Designing a nanobody against an actinomycete protein

The target is a mycothiol-dependent maleylpyruvate isomerase metal-binding domain-containing protein from Actinomycetes.

Target sequence, possibly a single domain: MTPELTRLAAELTTVIDDVAAAFGGPADPTLSGELDCDPTTPGHLLCWQYGVRVDHPAAPETTLTTLLPALRRDGWESHDRSTPREQITRFTRDGADFTIHIAGPVTIIGSTRPVPA

Starting nanobody, numbered sequentially along the chain: QVQLQESGGGLVQAGGSLRVSCAASGRTESILAMAWFRQAPGKEREFLAAMNISERTYYGDSVRGRFTISRDYAKNSVDLQLDGLRPEDTAVYYCAAASDLTLRFKESDLDYWGQGTQVTVSS

Predicted structure:
């Protein structure tokens, strides 16, 4: 990975791990990897993707309510994608994103902003 | 506990377009990603495209630029738009879903499979 992608990956990983910890962890499983951000022109723009799961979250709806203003203060914009059976909140900041999915377990998946390969 | 149903297959002339759709039922809140695969006679299943709950999309090399995965929120389905079809695109197209995190979309990562829809491209 380039130095810039490495820095962005560390930043995103820290945010997602802090969010997972707020739900009570442990974050298991975790997955990460580099990918093409622009699937129509492969090899030009790279992202880092990171995902975690919290199988037995503590008070997940209350935790999300507490997290929303904190994440907004840190510059994240939130977008509701929930259905009647699941809460889905997508967060965006400067081309980075992550999504919190609450459907019993909590799953958090995100990507860094794109950087040149 | 998740059932997947594909629709939209059929016969189309080379250069044509087709849209296949995948509807999910049952415990749909357990789905973290949905994917499309295809299998031509005598070949292994081939990954085509996927979309996860963060709306991030993934494409196989052979179909990049010709196929587009999208979500239809009104129908609660994941669709694959097939453009620039060629006779070698003739296959059964399968919808699949993952209930765990995956970044690679190997067959073994998909927990639920539909029965498939036939796409036939004539020259």
């Amino acid at each position: 990975m380039t130095p810039e992608l490495t820095r962005l990956a560390a930043e995103l990983t820290t945010v997602i791990d802090d969010v997972a910890a707020a739900f009570g962890g442990p974050a298991d499983p975790t997955l990460s990897g580099e990918l093409d951000c622009d699937p129509t022109t492969p090899g030009h723009l790279l992202c880092w993707q990171y995902g975690v799961r919290v199988d037995h979250p503590a008070a997940p709806e209350t935790t999300l309510t507490t997290l929303l203003p904190a994440l907004r203060r840190d510059g994240w914009e939130s977008h509701d994608r929930s259905t009647p059976r699941e809460q889905i909140t997508r967060f965006t900041r400067d081309g980075a994103d992550f999504t919190i999915h609450i459907a019993g377990p909590v799953t958090i998946i995100g990507s860094t902003r794109p950087v040149p390969a | 506990q998740v059932q997947l149903q594909e629709s939209g297959g059929g016969l189309v002339q080379a250069g044509g377009s087709l849209r296949v759709s995948c509807a999910a039922s049952g415990r749909t809140e357990s789905i973290l990603a949905m994917a499309w695969f295809r299998q031509a006679p005598g070949k292994e299943r081939e990954f085509l495209a996927a979309m996860n709950i963060s709306e991030r999309t993934y494409y196989g090399d052979s179909v990049r630029g010709r196929f587009t995965i999208s979500r239809d929120y009104a129908k609660n389905s994941v669709d694959l738009q097939l453009d620039g079809l060629r006779p070698e695109d003739t296959a059964v197209y399968y919808c699949a879903a993952a209930s765990d995190l995956t970044l690679r979309f190997k067959e073994s990562d998909l927990d639920y499979w539909g029965q498939g829809t036939q796409v036939t491209v004539s020259s």

All structures here are predicted, and every binding outcome is computed from them rather than measured.

Mutant 1. With the starting nanobody as the reference, what does S54T in CDR2 do?

Result: Predicted binding is reduced. Threonine keeps serine's backbone hydrogen bond to target R90 and adds packing against target T99 and I109. Its branched side chain may fit awkwardly against these strands, although the contacts show no obvious loss.

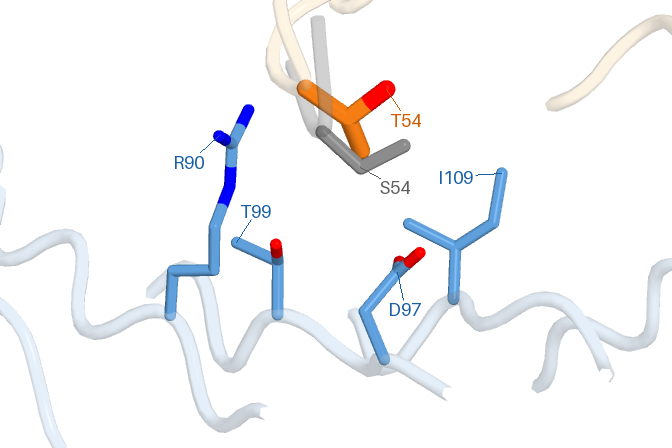
S54T beside target R90, D97, T99 and I109, with the old side chain gray, the new one orange and target residues blue. In every panel, a dashed line is a polar contact in that particular model; a bond that most other predictions lack is treated as absent in the text.

Mutant 2. How does Y58W, also in CDR2, compare?

Result: It ranks about the same, and the reference stays. Tyrosine hydrogen-bonds to target Q49, whereas tryptophan only grazes it. That bond therefore seems dispensable, at least when an aromatic ring remains.

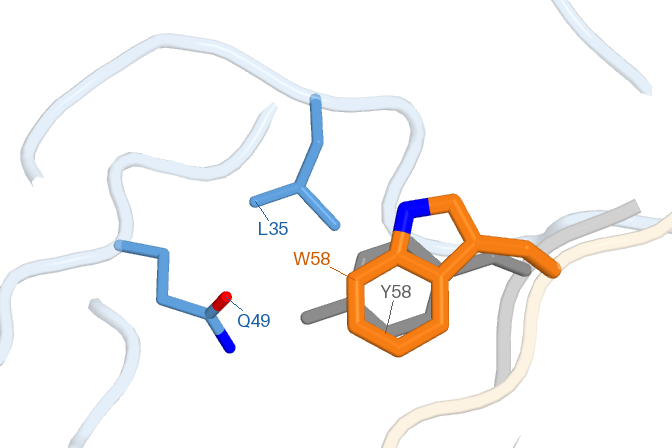
Y58W with target L35 and Q49.

Mutant 3. What happens with L32D in CDR1?

Result: Computed binding goes down sharply. Leucine rests against target H101 and T107, but with aspartate the nanobody cannot be placed reliably. A likely reason is the cost of stripping water from a charged group where a nonpolar one sits in the reference.

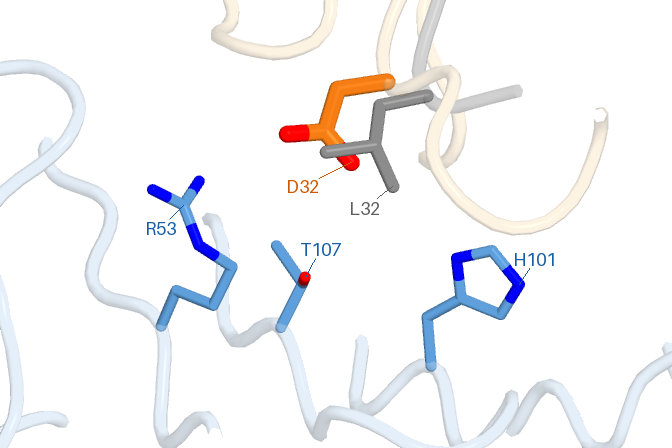
L32D with target R53, H101 and T107.

Mutant 4. What is the effect of L103T in CDR3?

Result: The substitution is predicted to be harmless, but is not kept. Leucine touches target L31, S32 and Q49, while the smaller threonine reaches only L31. Contacts elsewhere shift both ways, including a new salt bridge from binder E55 to target R90, so gains may offset losses.

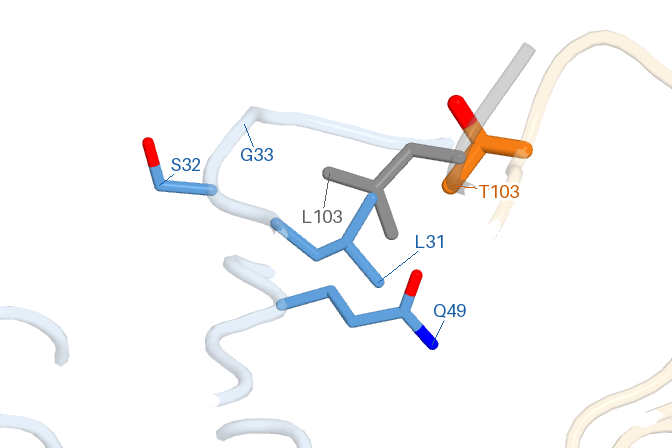
L103T with target L31, S32, G33 and Q49.

Mutant 5. How does L101Y fare in the same loop?

Result: The modelled interface deteriorates severely. Leucine lies in a largely nonpolar patch formed by target L31, G51, V52, T107 and I109. Tyrosine leaves no dependable binding arrangement, suggesting that its longer, rigid ring and hydroxyl do not fit there.

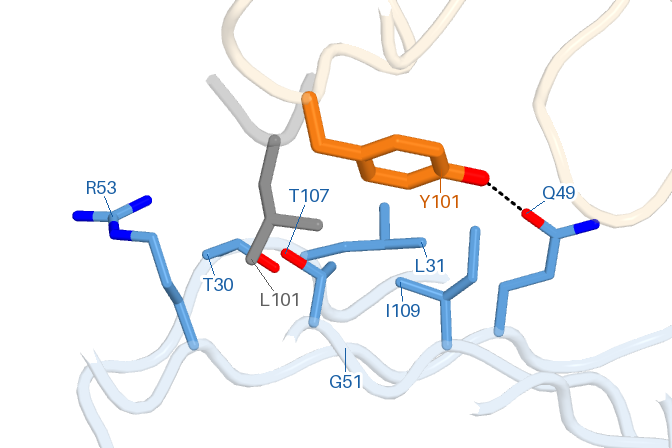
L101Y among target residues including L31, G51, T107 and I109.

Mutant 6. What about T102Y, between those CDR3 leucines?

Result: Predicted binding is improved, and this mutant becomes the reference. Both threonine and tyrosine merely brush target L31, so direct contact does not explain the gain. The effect may be indirect: binder E55 gains a salt bridge to target R90, and binder Y73 and L103 meet target R81 and G33, respectively. Some contacts are lost, including the salt bridge from binder R56 to target D97.

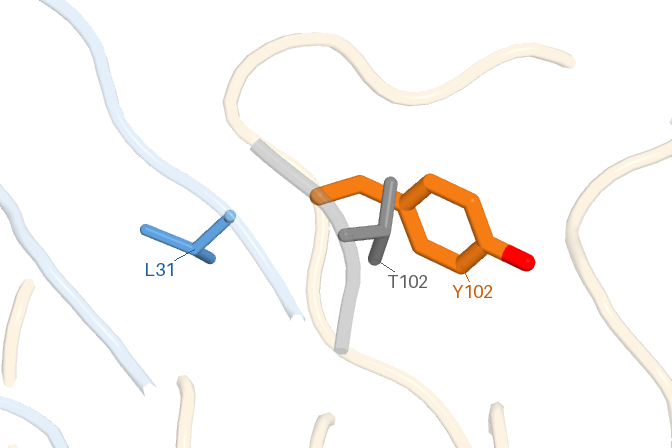
T102Y beside target L31.

Mutant 7. What does G26Y/E55Y do across CDR1 and CDR2?

Result: It ranks far worse. In the reference, binder G26 makes a backbone hydrogen bond to target R85, and binder E55 pairs with target R81 and R90. The mutant has no trustworthy placement. Losing glycine's flexibility or glutamate's charge could be responsible, but neither substitution is tested alone.

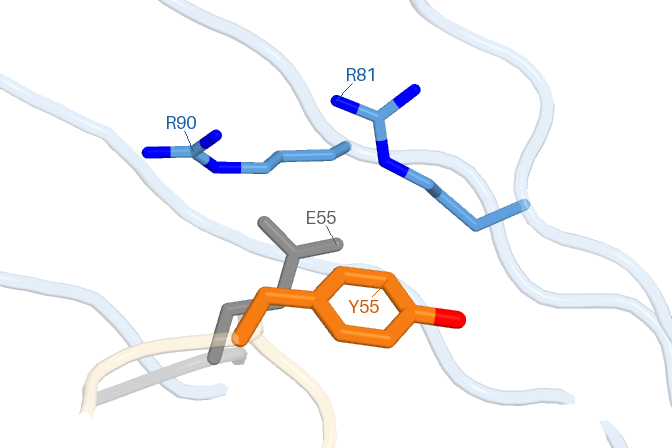
E55Y with target R81 and R90.

Mutant 8. How does N52T/L103T compare?

Result: Predicted binding is greatly reduced. Beforehand, N52 in CDR2 hardly reaches target I109, and binder L103 lies against target G33 and Q49. Afterwards, the nanobody's position is uncertain. Suspicion falls on N52T because L103T is harmless in mutant 4, though that mutant lacks T102Y.

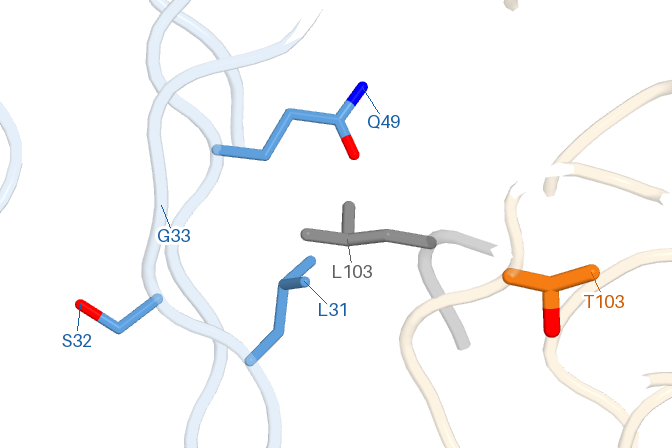
L103T beside target L31, S32, G33 and Q49.

Mutant 9. What follows from S54N in CDR2?

Result: Computed binding goes down steeply. Asparagine retains serine's backbone hydrogen bond to target R90, and its larger amide side chain finds no additional partner. The contacts do not account for so large a drop.

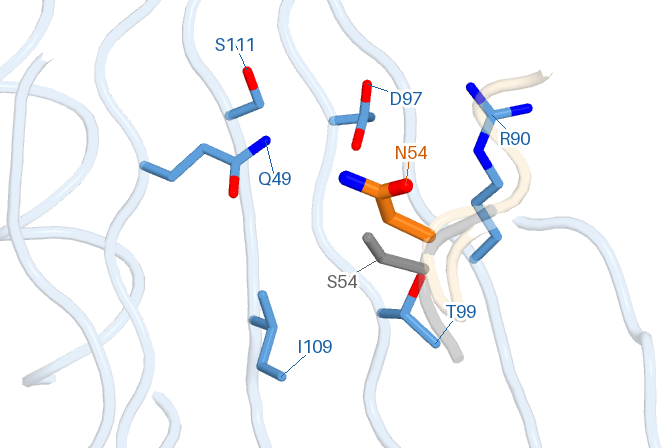
S54N among target residues including R90, D97, T99 and I109.

Mutant 10. What is the effect of E29Q/I53K?

Result: The pair is predicted to be very harmful. E29 in CDR1 forms a salt bridge with target R85 and also touches target E86 and A103, while I53 in CDR2 leans on target H101 and I109. The mutant cannot be positioned with confidence. Removing a charge pair and putting a charge into a packed site are both plausible causes.

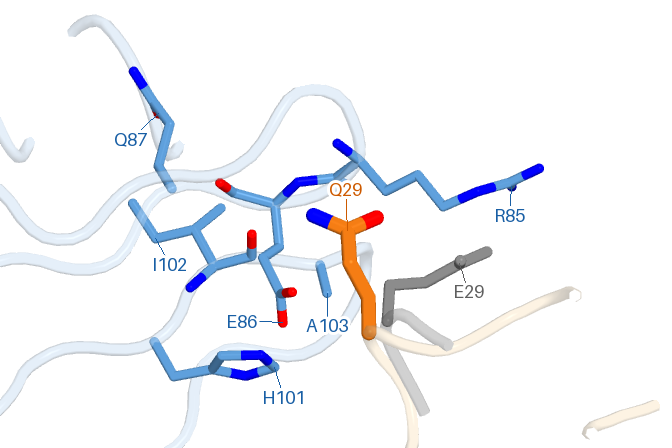
E29Q, laid onto the earlier design's pose, with target residues including R85, E86 and A103.

Mutant 11. How does D100E in CDR3 fare?

Result: The modelled interface improves, and D100E joins T102Y in the reference. Either acid forms a salt bridge with target R53, but glutamate's extra methylene may let the nanobody settle more comfortably. Elsewhere, binder R56 regains its salt bridge with target D97. Framework R64 pairs with target D36 while giving up a hydrogen bond to the backbone of target P39.

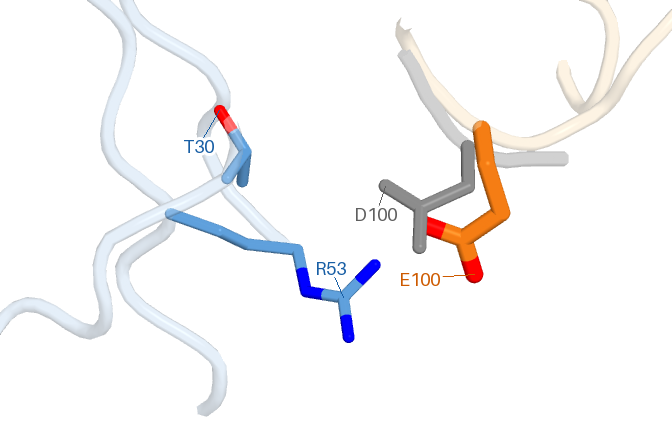
D100E with target T30 and R53.

Mutant 12. What happens with S54N/R104E?

Result: It ranks better, and both substitutions enter the reference. Binder N54 keeps the backbone bond to target R90, now hydrogen-bonds to target D97 and T99, and nestles against target F98, T99 and I109. Binder N52 gains a hydrogen bond to target Q49, although binder R56 loses its bridge to target D97.

Position 104 in CDR3 has no lasting target contact with either side chain. Since S54N alone is very harmful in mutant 9, its fit seems to depend on R104E, the inherited D100E, or both. Neither new substitution can take the credit by itself.

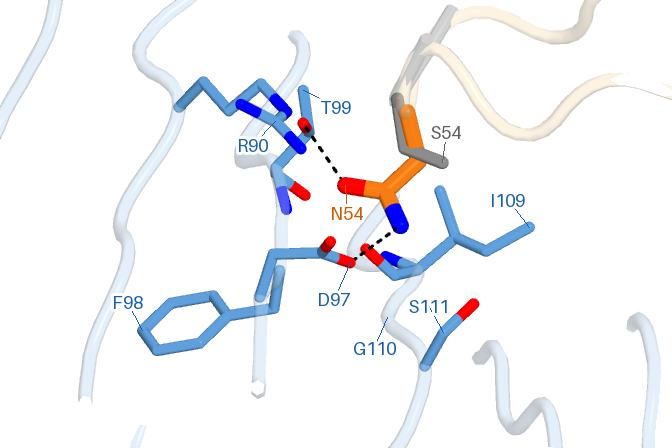
S54N with target residues including R90, D97, F98, T99 and I109.

Mutant 13. What does N54V do to this reference?

Result: Predicted binding is much reduced. Valine still touches target T99 and I109, but the hydrogen bonds to target R90, D97 and T99 disappear. Nonpolar packing apparently cannot replace them. Valine also branches close to the backbone, like the threonine of mutant 1, and that shape may suit the site poorly.

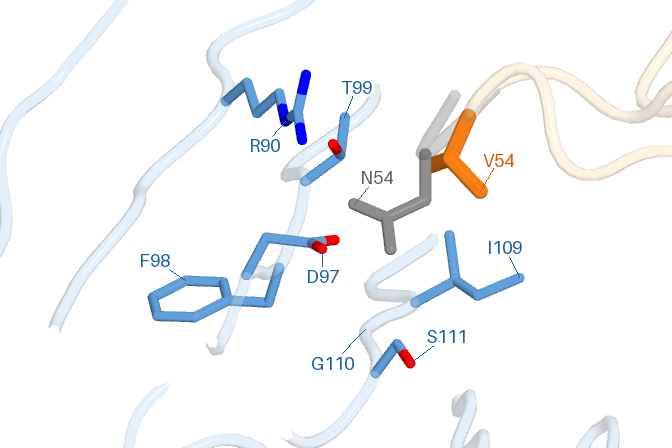
N54V with target residues including R90, D97, T99 and I109.

Mutant 14. How does R56W in CDR2 compare?

Result: Computed binding goes down. Arginine touches target L35 and hydrogen-bonds to target S111. Tryptophan spreads across target L35, C37, C47, Q49 and S111 without that bond, while binder G26, N52 and Y59 lose contacts. The bulky ring may gain local packing by displacing other parts of the nanobody.

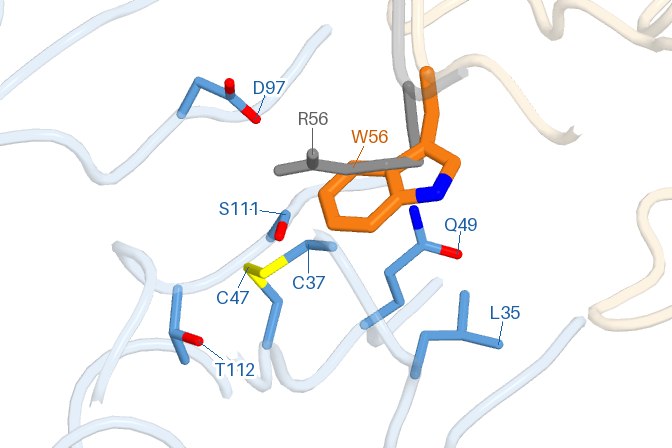
R56W with target residues including L35, C37, C47, Q49 and S111.

Mutant 15. What about I53L/N54H, side by side in CDR2?

Result: The modelled interface deteriorates greatly. Leucine keeps isoleucine's contact with target H101 and adds target T99 and I109. Histidine preserves most of asparagine's hydrogen bonding, but not the bond to the backbone of target T99, and binder N52 loses its bond to target Q49. The broader packing may come with strain, though it is unclear which substitution is responsible.

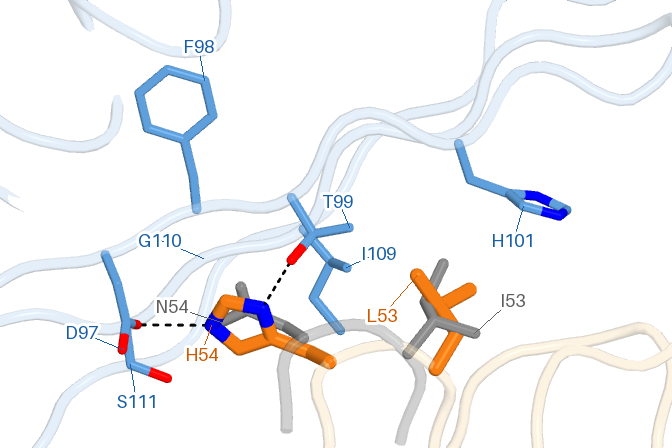
I53L/N54H with target residues including D97, T99, H101 and I109.

Mutant 16. What is the effect of G26N/R56Y?

Result: This mutant ranks far worse. Tyrosine trades arginine's hydrogen bond to target S111 for one to target D97, and lies against target Q49, G110 and S111. In CDR1, position 26 loses its backbone bond to target R85, and binder E29 loses its salt bridge to the same residue. That loosening may explain the drop, but neither substitution is isolated.

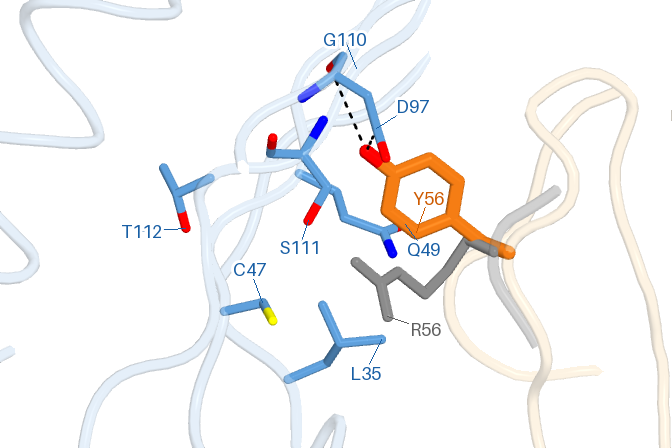
R56Y with target residues including L35, Q49, D97, G110 and S111.

The best design overall is mutant 12, carrying S54N/D100E/T102Y/R104E. It ranks far better than the starting nanobody, and its interface is predicted with confidence.

Final sequence: QVQLQESGGGLVQAGGSLRVSCAASGRTESILAMAWFRQAPGKEREFLAAMNINERTYYGDSVRGRFTISRDYAKNSVDLQLDGLRPEDTAVYYCAAASELYLEFKESDLDYWGQGTQVTVSS

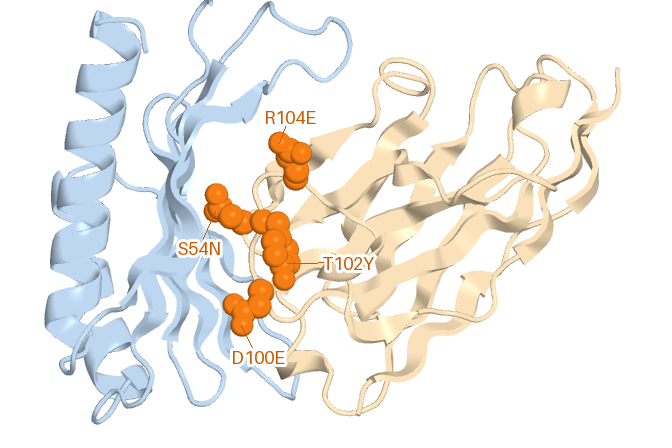
The final complex, with the target pale blue, the binder pale orange and side chains that differ from the start as orange spheres.

The predictions favor a binder that meets this target's arginines with acids: binder E29 at target R85, E55 at target R81 and R90, and E100, in preference to aspartate, at target R53. They also favor keeping the aliphatic binder residues L32 and I53 against target H101, and L101 against target L31 and I109. Tyrosine is preferred at binder position 102 despite little direct contact. Asparagine at binder position 54 bonds to target D97 and T99, but is favored only in the design that also carries E100 and E104. Binder positions 58 and 103 tolerate the single substitutions tried.

In the binder, the predictions argue against aspartate at 32, aromatic bulk at 56 or 101, and threonine or valine at 54. Keeping G26, N52, E29, I53 and E55 is the safer choice, though that evidence comes only from paired substitutions.